The target is a DUF6881 domain-containing protein from Melghirimyces algeriensis.

Target sequence: MRYILCHWIQEDLDEPVKIYSEVDEEGHELRKVEVYRDGTADYATQEVAVGQAGLALILFPSIEEINMDSETVAEEISPAEFKNIWKKYVG

Starting antibody Fv, numbered sequentially along each chain: VH: EVQLQQSGAELVRPGALVKLSCKASGFSSTIFLYHWVKQRPEQGLELIGWIVTYNGNTIYDPKFQDKASITADTSSNTAYLQLSSLTSEDTAVYYCARQSLFSNTYWGQGTTLTVSS VL: DIKMTQSPSSMSASLGESVTITCKASRDIRNRISWYQQKPWKSPKTLIYYFKNLDDGVPSRFSGSGSGQDYSLTISSLESDDTATYYCLQESPDSGTFGSGTKLELK

Co-folded model of the target and the binder:
Amino acid sequence: MRYILCHWIQEDLDEPVKIYSEVDEEGHELRKVEVYRDGTADYATQEVAVGQAGLALILFPSIEEINMDSETVAEEISPAEFKNIWKKYVG
Amino acid sequence: EVQLQQSGAELVRPGALVKLSCKASGFSSTIFLYHWVKQRPEQGLELIGWIVTYNGNTIYDPKFQDKASITADTSSNTAYLQLSSLTSEDTAVYYCARQSLFSNTYWGQGTTLTVSS
Amino acid sequence: DIKMTQSPSSMSASLGESVTITCKASRDIRNRISWYQQKPWKSPKTLIYYFKNLDDGVPSRFSGSGSGQDYSLTISSLESDDTATYYCLQESPDSGTFGSGTKLELK
Repeated sequence: MRYILCHWIQEDLDEPVKIYSEVDEEGHELRKVEVYRDGTADYATQEVAVGQAGLALILFPSIEEINMDSETVAEEISPAEFKNIWKKYVG
Repeated sequence: EVQLQQSGAELVRPGALVKLSCKASGFSSTIFLYHWVKQRPEQGLELIGWIVTYNGNTIYDPKFQDKASITADTSSNTAYLQLSSLTSEDTAVYYCARQSLFSNTYWGQGTTLTVSS
Repeated sequence: DIKMTQSPSSMSASLGESVTITCKASRDIRNRISWYQQKPWKSPKTLIYYFKNLDDGVPSRFSGSGSGQDYSLTISSLESDDTATYYCLQESPDSGTFGSGTKLELK
């Protein structure tokens, strides 16, 4: 299991600025939290999608591949960090 | 703004081979996936397949597995569709479309291919 | 492979009405469906992604819904500019299929 935080550096107020992803060993995104500038968040699982969130349609890329884009800065985070974010925004 | 610029119209003979291109430009997130879509005159959209740019993985609709070859050149931000053994059934408009990990699908303007003897 | 059955193939409707277009998948696609509008001689335009999410700049009179195998696009308060062909598309890491399309004409 990989846990990834992506910072999306962009000026569109209708897009998230932080994206937290839970990704399995095969590259499938299992859970996602998208955090907006106003502190609200959207989320998705394989069964539920709230707000504008949706799970990735492709196998999830590596940190290096995400960071090839100048608009994104990604880092791996701990399972505990992801669990705290999930609890904060989803419950 | 992301733009997809497709190569110009092609008029070719049956049995020939053609390579169509789709170049992405503008301020955008990393291009992760290029779709190629076929539309015959007065008919619906058919997905040919796609390529994932960061690892080169390709998926083809079975109808096109022996007809089409999809490639990409990440250094030039260009995807390619090669069609072989052309017949009149390949006469169509071919669209490319791009989807990134975090953004919606963008469409190219289409390339008209005419296969005529 | 997943088959997408889109219906109806065509319809006529009046200004101000609401219409619903449906796509049924041959198996559960877990909300991985998008909807496109195509006007004559133009490239497709994205309307809905991930079954219900409006694309940027799409009016809220367009809406998507559904679950499992059954999905719908609803267009409320029809305007003359809505004359077009509409397509659904399902996609996952290993498959993708368009519906056959629905021609919508205003009376």

All structures and outcomes here were computed, and none was checked by experiment.

The first mutant combined heavy-chain L101M and F102W in CDR-H3. L101 had rested against the target's I58, F60 and P61, and F102 against its C6, W8 and I19. Predicted affinity was higher, and this mutant became the template. Both new residues kept the same partners, so flexible methionine and the larger tryptophan ring may simply have filled this hydrophobic surface better, though neither can be credited alone.

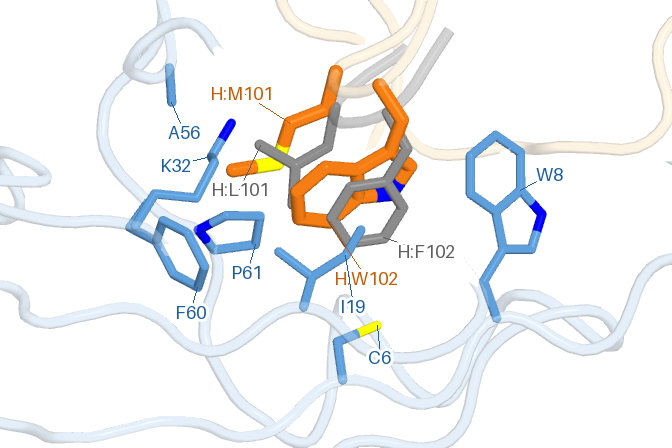
Heavy-chain L101M and F102W near target W8, I19, F60 and P61, with old side chains gray, new ones orange and target residues blue. Throughout, dashed lines are the polar contacts of just the one model drawn; only those that persist from model to model count as bonds in the text.

Next came heavy-chain N55S and light-chain N53K. N55 had only grazed target E65, while N53 lay against target Q52 and hydrogen-bonded to the backbone of Q52 and A53. The mutant underperformed badly in silico. The lysine formed a salt bridge with target E15 but gave up the backbone bonds, and the serine had no lasting contact. Contacts also disappeared in both CDR1 loops, and the new charge pair apparently could not compensate.

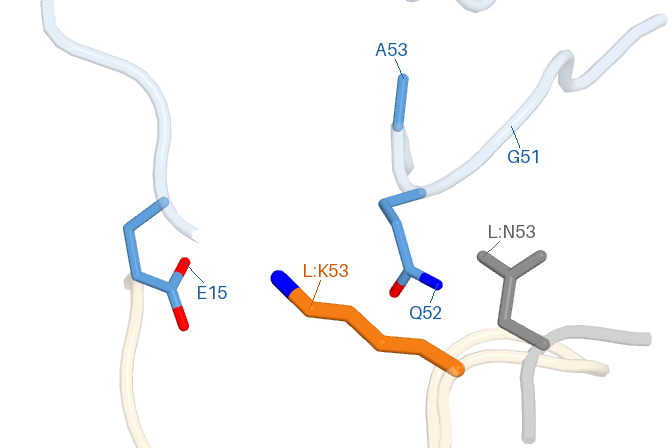
Light-chain N53K with target E15, Q52 and A53.

Heavy-chain S29V was paired with light-chain E91G. S29 had hydrogen-bonded to target D69, and E91 had just brushed target L57. Predicted affinity fell sharply. Valine touched D69 but had no hydroxyl to offer its carboxylate. Glycine remained marginal to the interface, though it may have loosened CDR-L3.

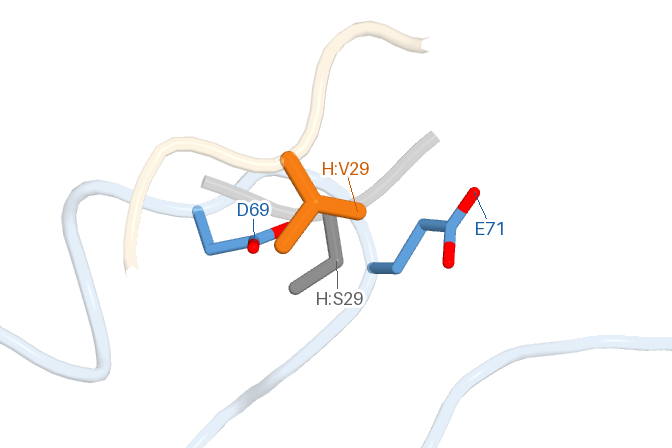
Heavy-chain S29V beside target D69 and E71.

Heavy-chain I31F and light-chain N31W put aromatics into both CDR1 loops. The isoleucine had contacted target I66 and D69, and the asparagine had bonded to the backbone of target E47. Predicted affinity was lower. Phenylalanine reached target P61, I66 and T72 but left D69, while tryptophan spread across target Q46, E47 and V48 without the hydrogen bond. The added bulk seemed a poor trade for those interactions.

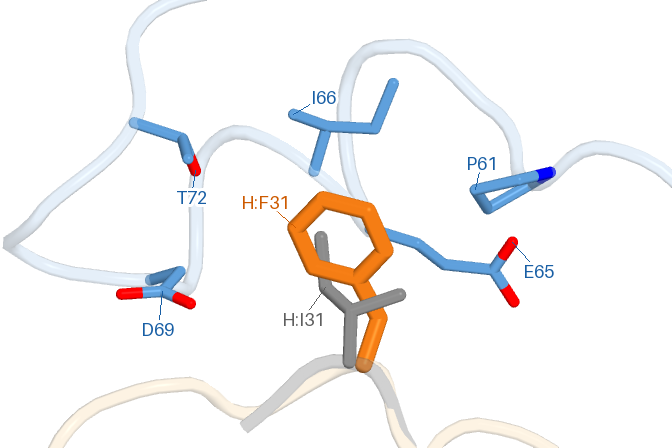
Heavy-chain I31F among target P61, I66, D69 and T72.

Two side chains shrank with heavy-chain L33G and light-chain Y49N. L33 had leaned on target I58, and Y49, a framework residue, had hydrogen-bonded to target Q52. In silico, the mutant fell far short of the template. Neither replacement held a contact, and light-chain R30 and K52 lost hydrogen bonds too. Asparagine was probably too short to stand in for tyrosine, and glycine may have made CDR-H1 too flexible.

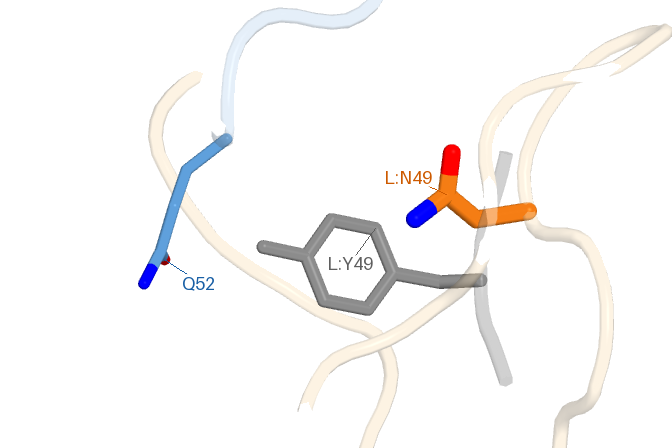
Light-chain Y49N and target Q52.

Light-chain K52R and N53F altered neighbors in CDR-L2. K52 had bonded to the backbone of target A49 and G51, and N53 to that of target Q52 and A53. The result was much lower predicted affinity. The antibody shifted its pose, with arginine bonding to the backbone of target E47 and phenylalanine lying over target V48, A49 and G54. The original backbone bonds may have helped hold the loop in register.

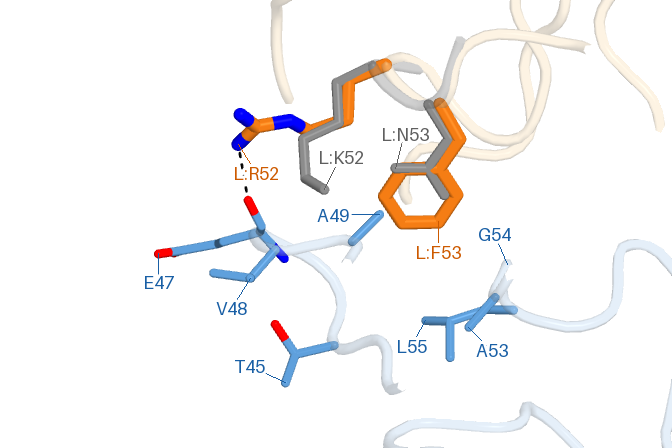
Light-chain K52R and N53F near target E47, V48, A49 and G54, with the old binder laid onto the new pose.

Another mutant carried heavy-chain S28T and light-chain R30Y. S28 had made only glancing contact with target E71, while R30 touched and hydrogen-bonded to target Q46. Predicted affinity was essentially unchanged, and the template stayed. Threonine bonded to E71, and tyrosine kept the Q46 contact without the bond, so gains and losses may have canceled.

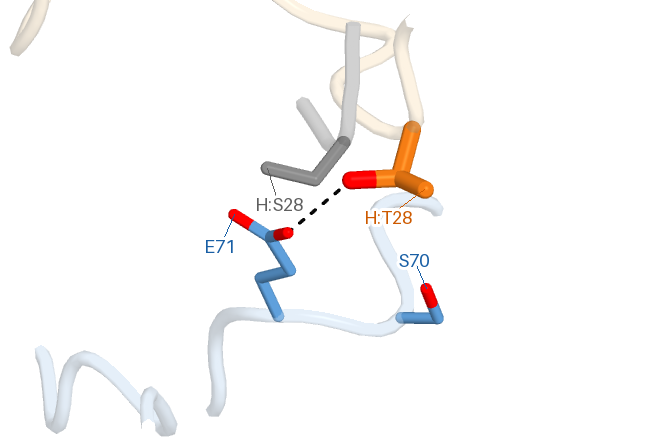
Heavy-chain S28T beside target S70 and E71.

Heavy-chain I31L and L33A both fell in CDR-H1, where I31 had touched target I66 and D69, and L33 target I58. This mutant outperformed the template in silico and replaced it. Leucine kept both partners and added target P61, while alanine hardly reached I58. Across the interface, light-chain Y50 gained contact with target L57 and a bond to the L55 backbone, and light-chain D94 bonded to target H28. Together the swaps may have let the antibody settle more snugly.

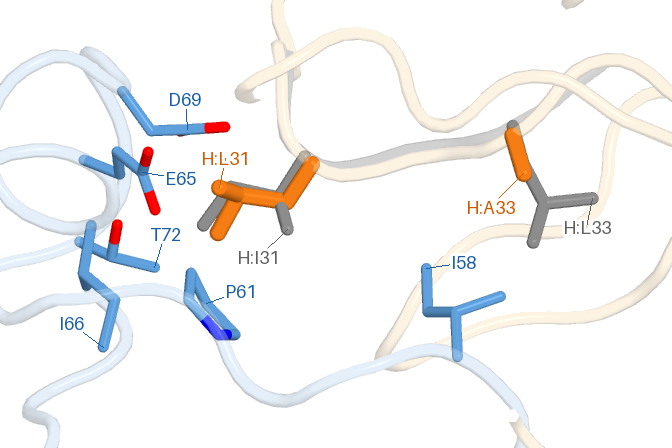
Heavy-chain I31L and L33A near target I58, P61, I66 and D69.

On this template, heavy-chain S29R was combined with heavy-chain Y54L. S29 had bonded to target D69. Y54, in CDR-H2, had covered target I58, P61 and E65 and bonded to the L59 backbone. The mutant underperformed in silico. Arginine made salt bridges with target D69 and E71, but leucine touched only target E65 and M68. Losing the tyrosine's ring and hydroxyl probably outweighed any benefit from the charge.

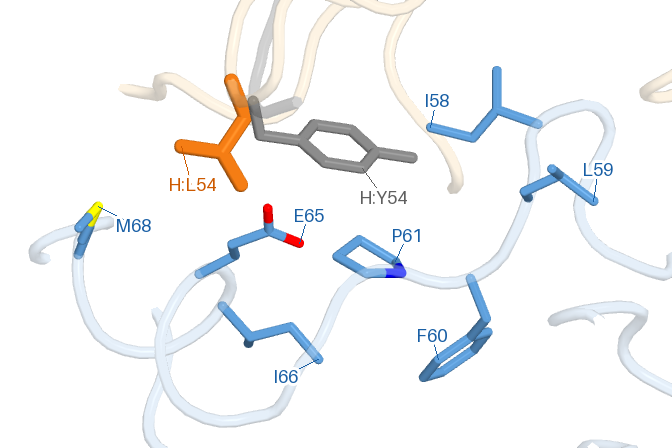
Heavy-chain Y54L with target I58, L59, P61, E65 and M68.

Heavy-chain S28T returned, now alongside heavy-chain N57I. In this template S28 already bonded to target E71, and N57 only skimmed target L59. The two designs were about level in predicted affinity, so the template was kept. Threonine preserved the bond and isoleucine stayed peripheral, suggesting that either small hydroxyl residue could serve at position 28.

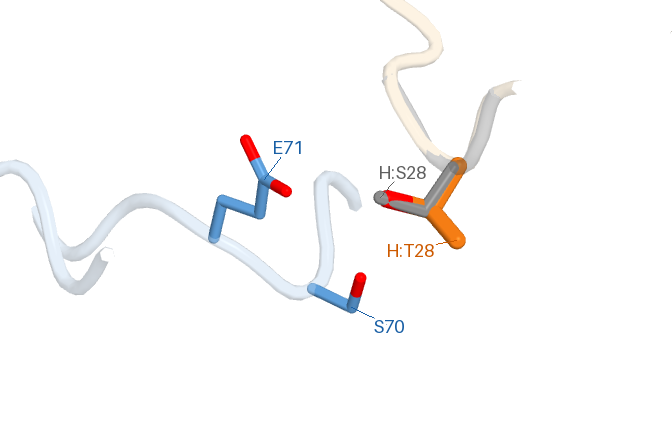
Heavy-chain S28T with target S70 and E71.

Light-chain P93S and D94Y changed CDR-L3. P93 had nestled against target H28, L57, I58 and L59, and D94 had hydrogen-bonded to H28. Predicted affinity dropped steeply. Serine made no stable contact, and tyrosine lay against H28 and L59 without the bond. Light-chain Y50 also lost its L55 bond and L57 contact. Proline's compact, rigid ring may have both fitted the patch and shaped the loop.

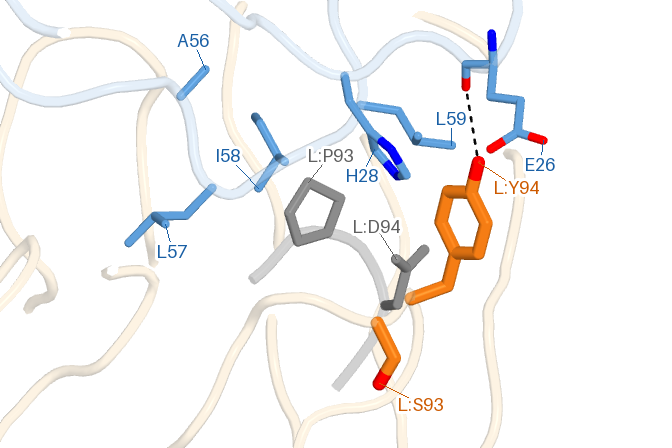
Light-chain P93S and D94Y near target H28, L57, I58 and L59.

The same proline and aspartate, with their contacts around target H28, were then swapped by light-chain P93W and D94T. This mutant heavily underperformed in silico. Tryptophan reached target H28, I58 and L59 but missed L57, and threonine did not engage. Light-chain N31, Y49 and Y50 lost hydrogen bonds, hinting that the whole chain sat less well.

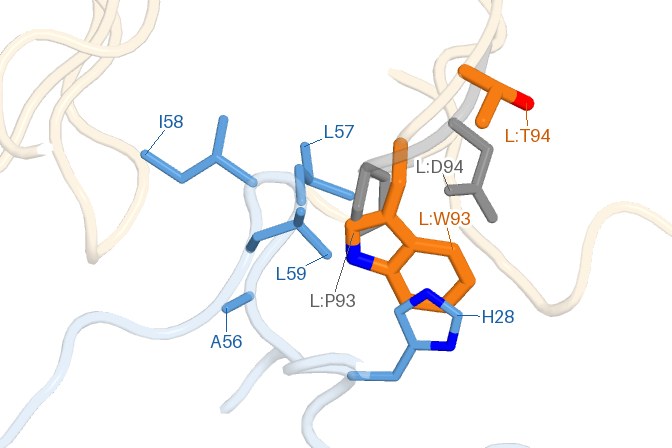
Light-chain P93W and D94T near target H28, L57, I58 and L59.

Light-chain R32V and P93I replaced two residues that had both touched target L57, with P93 also meeting H28, I58 and L59. Predicted affinity came out far lower. Valine still reached L57, but isoleucine had no consistent partner, and light-chain D94 lost its bond to target H28. A hydrophobic side chain alone apparently did not reproduce what proline did, although the valine may have contributed.

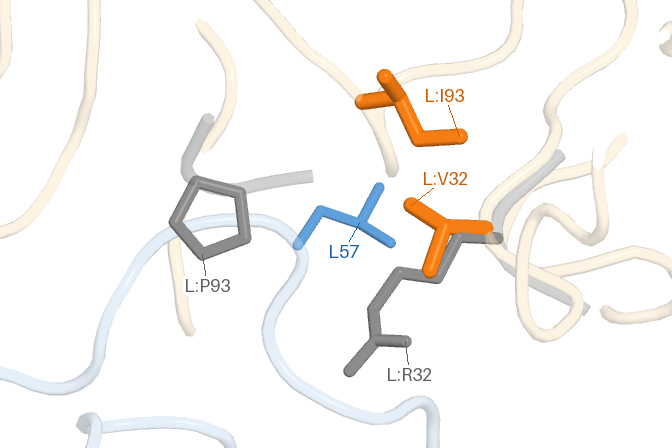
Light-chain R32V and P93I with target L57, the old binder laid onto the new pose.

Light-chain P93I was also tried with light-chain D94K, replacing the proline over target L57 to L59 and the aspartate bonded to target H28. The mutant trailed the template by a wide margin in silico. This time isoleucine touched H28, I58 and L59, though not L57, while lysine found no partner. Every mutant lacking the proline also lost the bond between light-chain Y50 and target L55, suggesting that CDR-L3 helped position the rest of the chain.

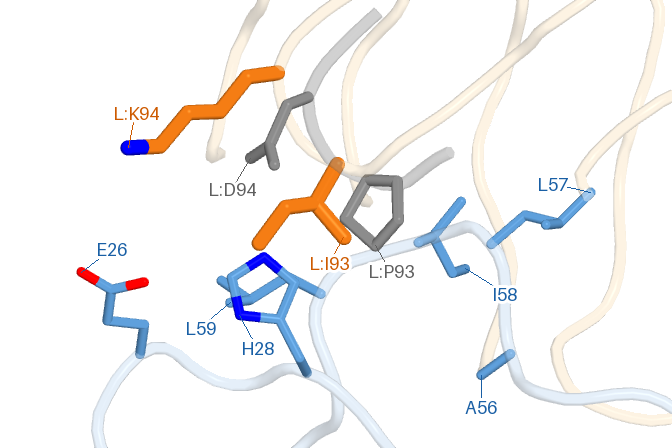
Light-chain P93I and D94K near target H28, L57, I58 and L59.

In CDR-L2, light-chain Y50F went in with light-chain N53S. Y50 had lain across target A49, G54, L55 and L57 and bonded to the L55 backbone, while N53 touched target Q52. Predicted affinity was much lower. Phenylalanine, lacking the hydroxyl, lost the bond and the L57 contact and reached toward target T45 and Q46. Serine bonded to the backbone of target A53. The hydroxyl may have anchored the ring, though this pair could not isolate its effect.

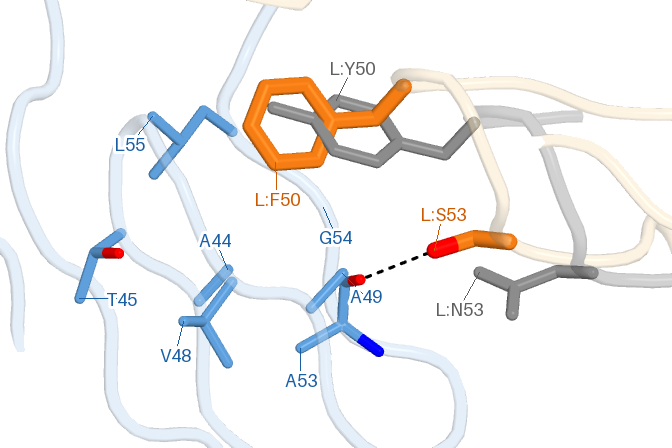
Light-chain Y50F and N53S near target T45, A49, A53, G54 and L55.

Light-chain Y50M was combined with light-chain L54I. The tyrosine had spanned target A49, G54, L55 and L57, whereas the leucine scarcely met target Q52. In silico, the mutant underperformed severely. Methionine kept only G54 and L55, isoleucine made no lasting contact, and light-chain K52 lost its bond to target G51. A flexible chain probably could not replace a broad ring and its hydroxyl.

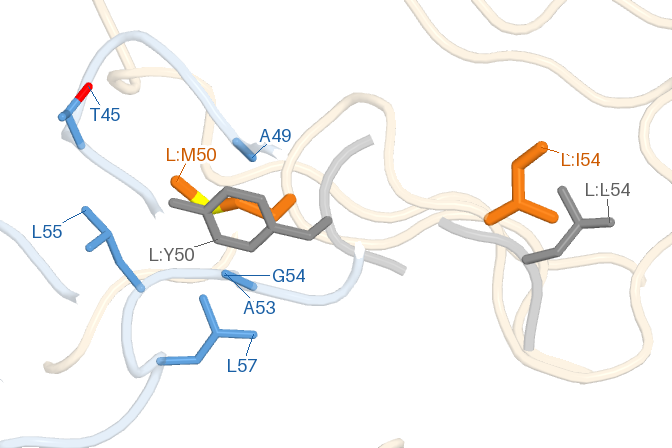
Light-chain Y50M and L54I near target A49, G54, L55 and L57.

Heavy-chain T30H and L31H placed two histidines in CDR-H1. T30 had bonded through its backbone to target D69, and L31 had sat against target P61, I66 and D69. Predicted affinity went down. The bond at position 30 survived, as it needed no particular side chain, but position 31 lost its contacts. Histidine was likely a poor match in shape and polarity for the surface that leucine had covered.

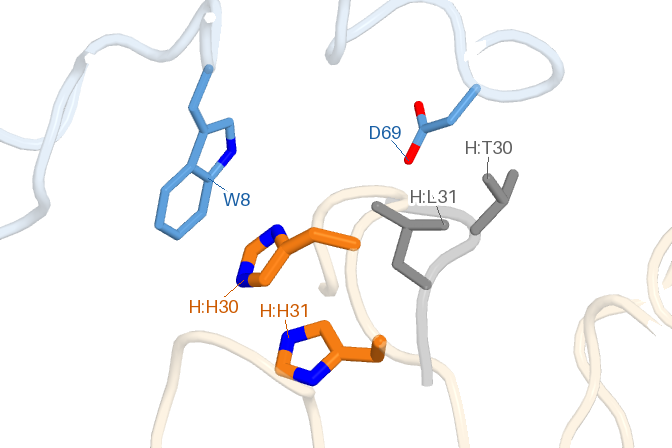
Heavy-chain T30H and L31H near target W8 and D69, with the old binder laid onto the new pose.

Light-chain N31H and Y50L replaced the asparagine bonded to the backbone of target E47 and the tyrosine bonded to that of target L55. A large fall in predicted affinity followed. Histidine only brushed target E47, V48 and A49, and leucine touched just target G54. The loss of both bonds, along with most of the tyrosine's footprint, offered a likely explanation.

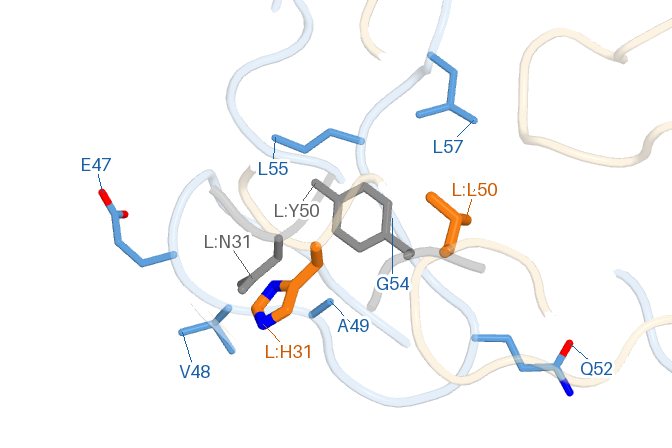
Light-chain N31H and Y50L near target E47, A49, G54, L55 and L57.

The best design overall carried heavy-chain I31L, L33A, L101M and F102W, with the light chain unchanged. It far outperformed the starting antibody in silico, and its interface was modelled with confidence.

Final sequence: VH: EVQLQQSGAELVRPGALVKLSCKASGFSSTLFAYHWVKQRPEQGLELIGWIVTYNGNTIYDPKFQDKASITADTSSNTAYLQLSSLTSEDTAVYYCARQSMWSNTYWGQGTTLTVSS VL: DIKMTQSPSSMSASLGESVTITCKASRDIRNRISWYQQKPWKSPKTLIYYFKNLDDGVPSRFSGSGSGQDYSLTISSLESDDTATYYCLQESPDSGTFGSGTKLELK

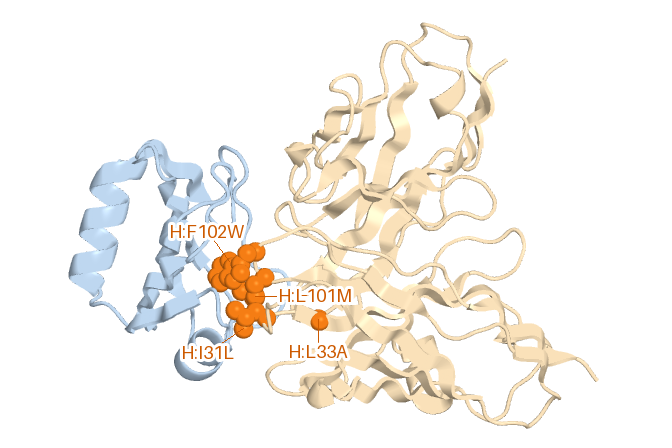
The final complex, with the target pale blue, the binder pale orange and side chains that differ from the start as orange spheres.

The predictions favored well-fitted hydrophobic side chains over the target's A56 to P61 stretch and nearby W8, I19 and I66. On the heavy chain, that meant methionine at 101, tryptophan at 102, leucine at 31 paired with alanine at 33, and tyrosine at 54, which also bonded to the target's L59 backbone. At the acidic edge formed by target D69 and E71, serine or threonine suited heavy-chain 28, and serine suited 29.

On the light chain, the predictions favored keeping Y50 against target L55 and L57, P93 over target L57 to L59, and D94 beside target H28. Polar N31, Y49, K52 and N53 complemented the target's E47 to A53 stretch, largely through hydrogen bonds. Because swaps always came in pairs, these preferences are inferences. The changes to avoid were those that replaced light-chain Y50 or P93, or traded backbone hydrogen bonds for bulk or a new salt bridge, all of which came with lower predicted affinity.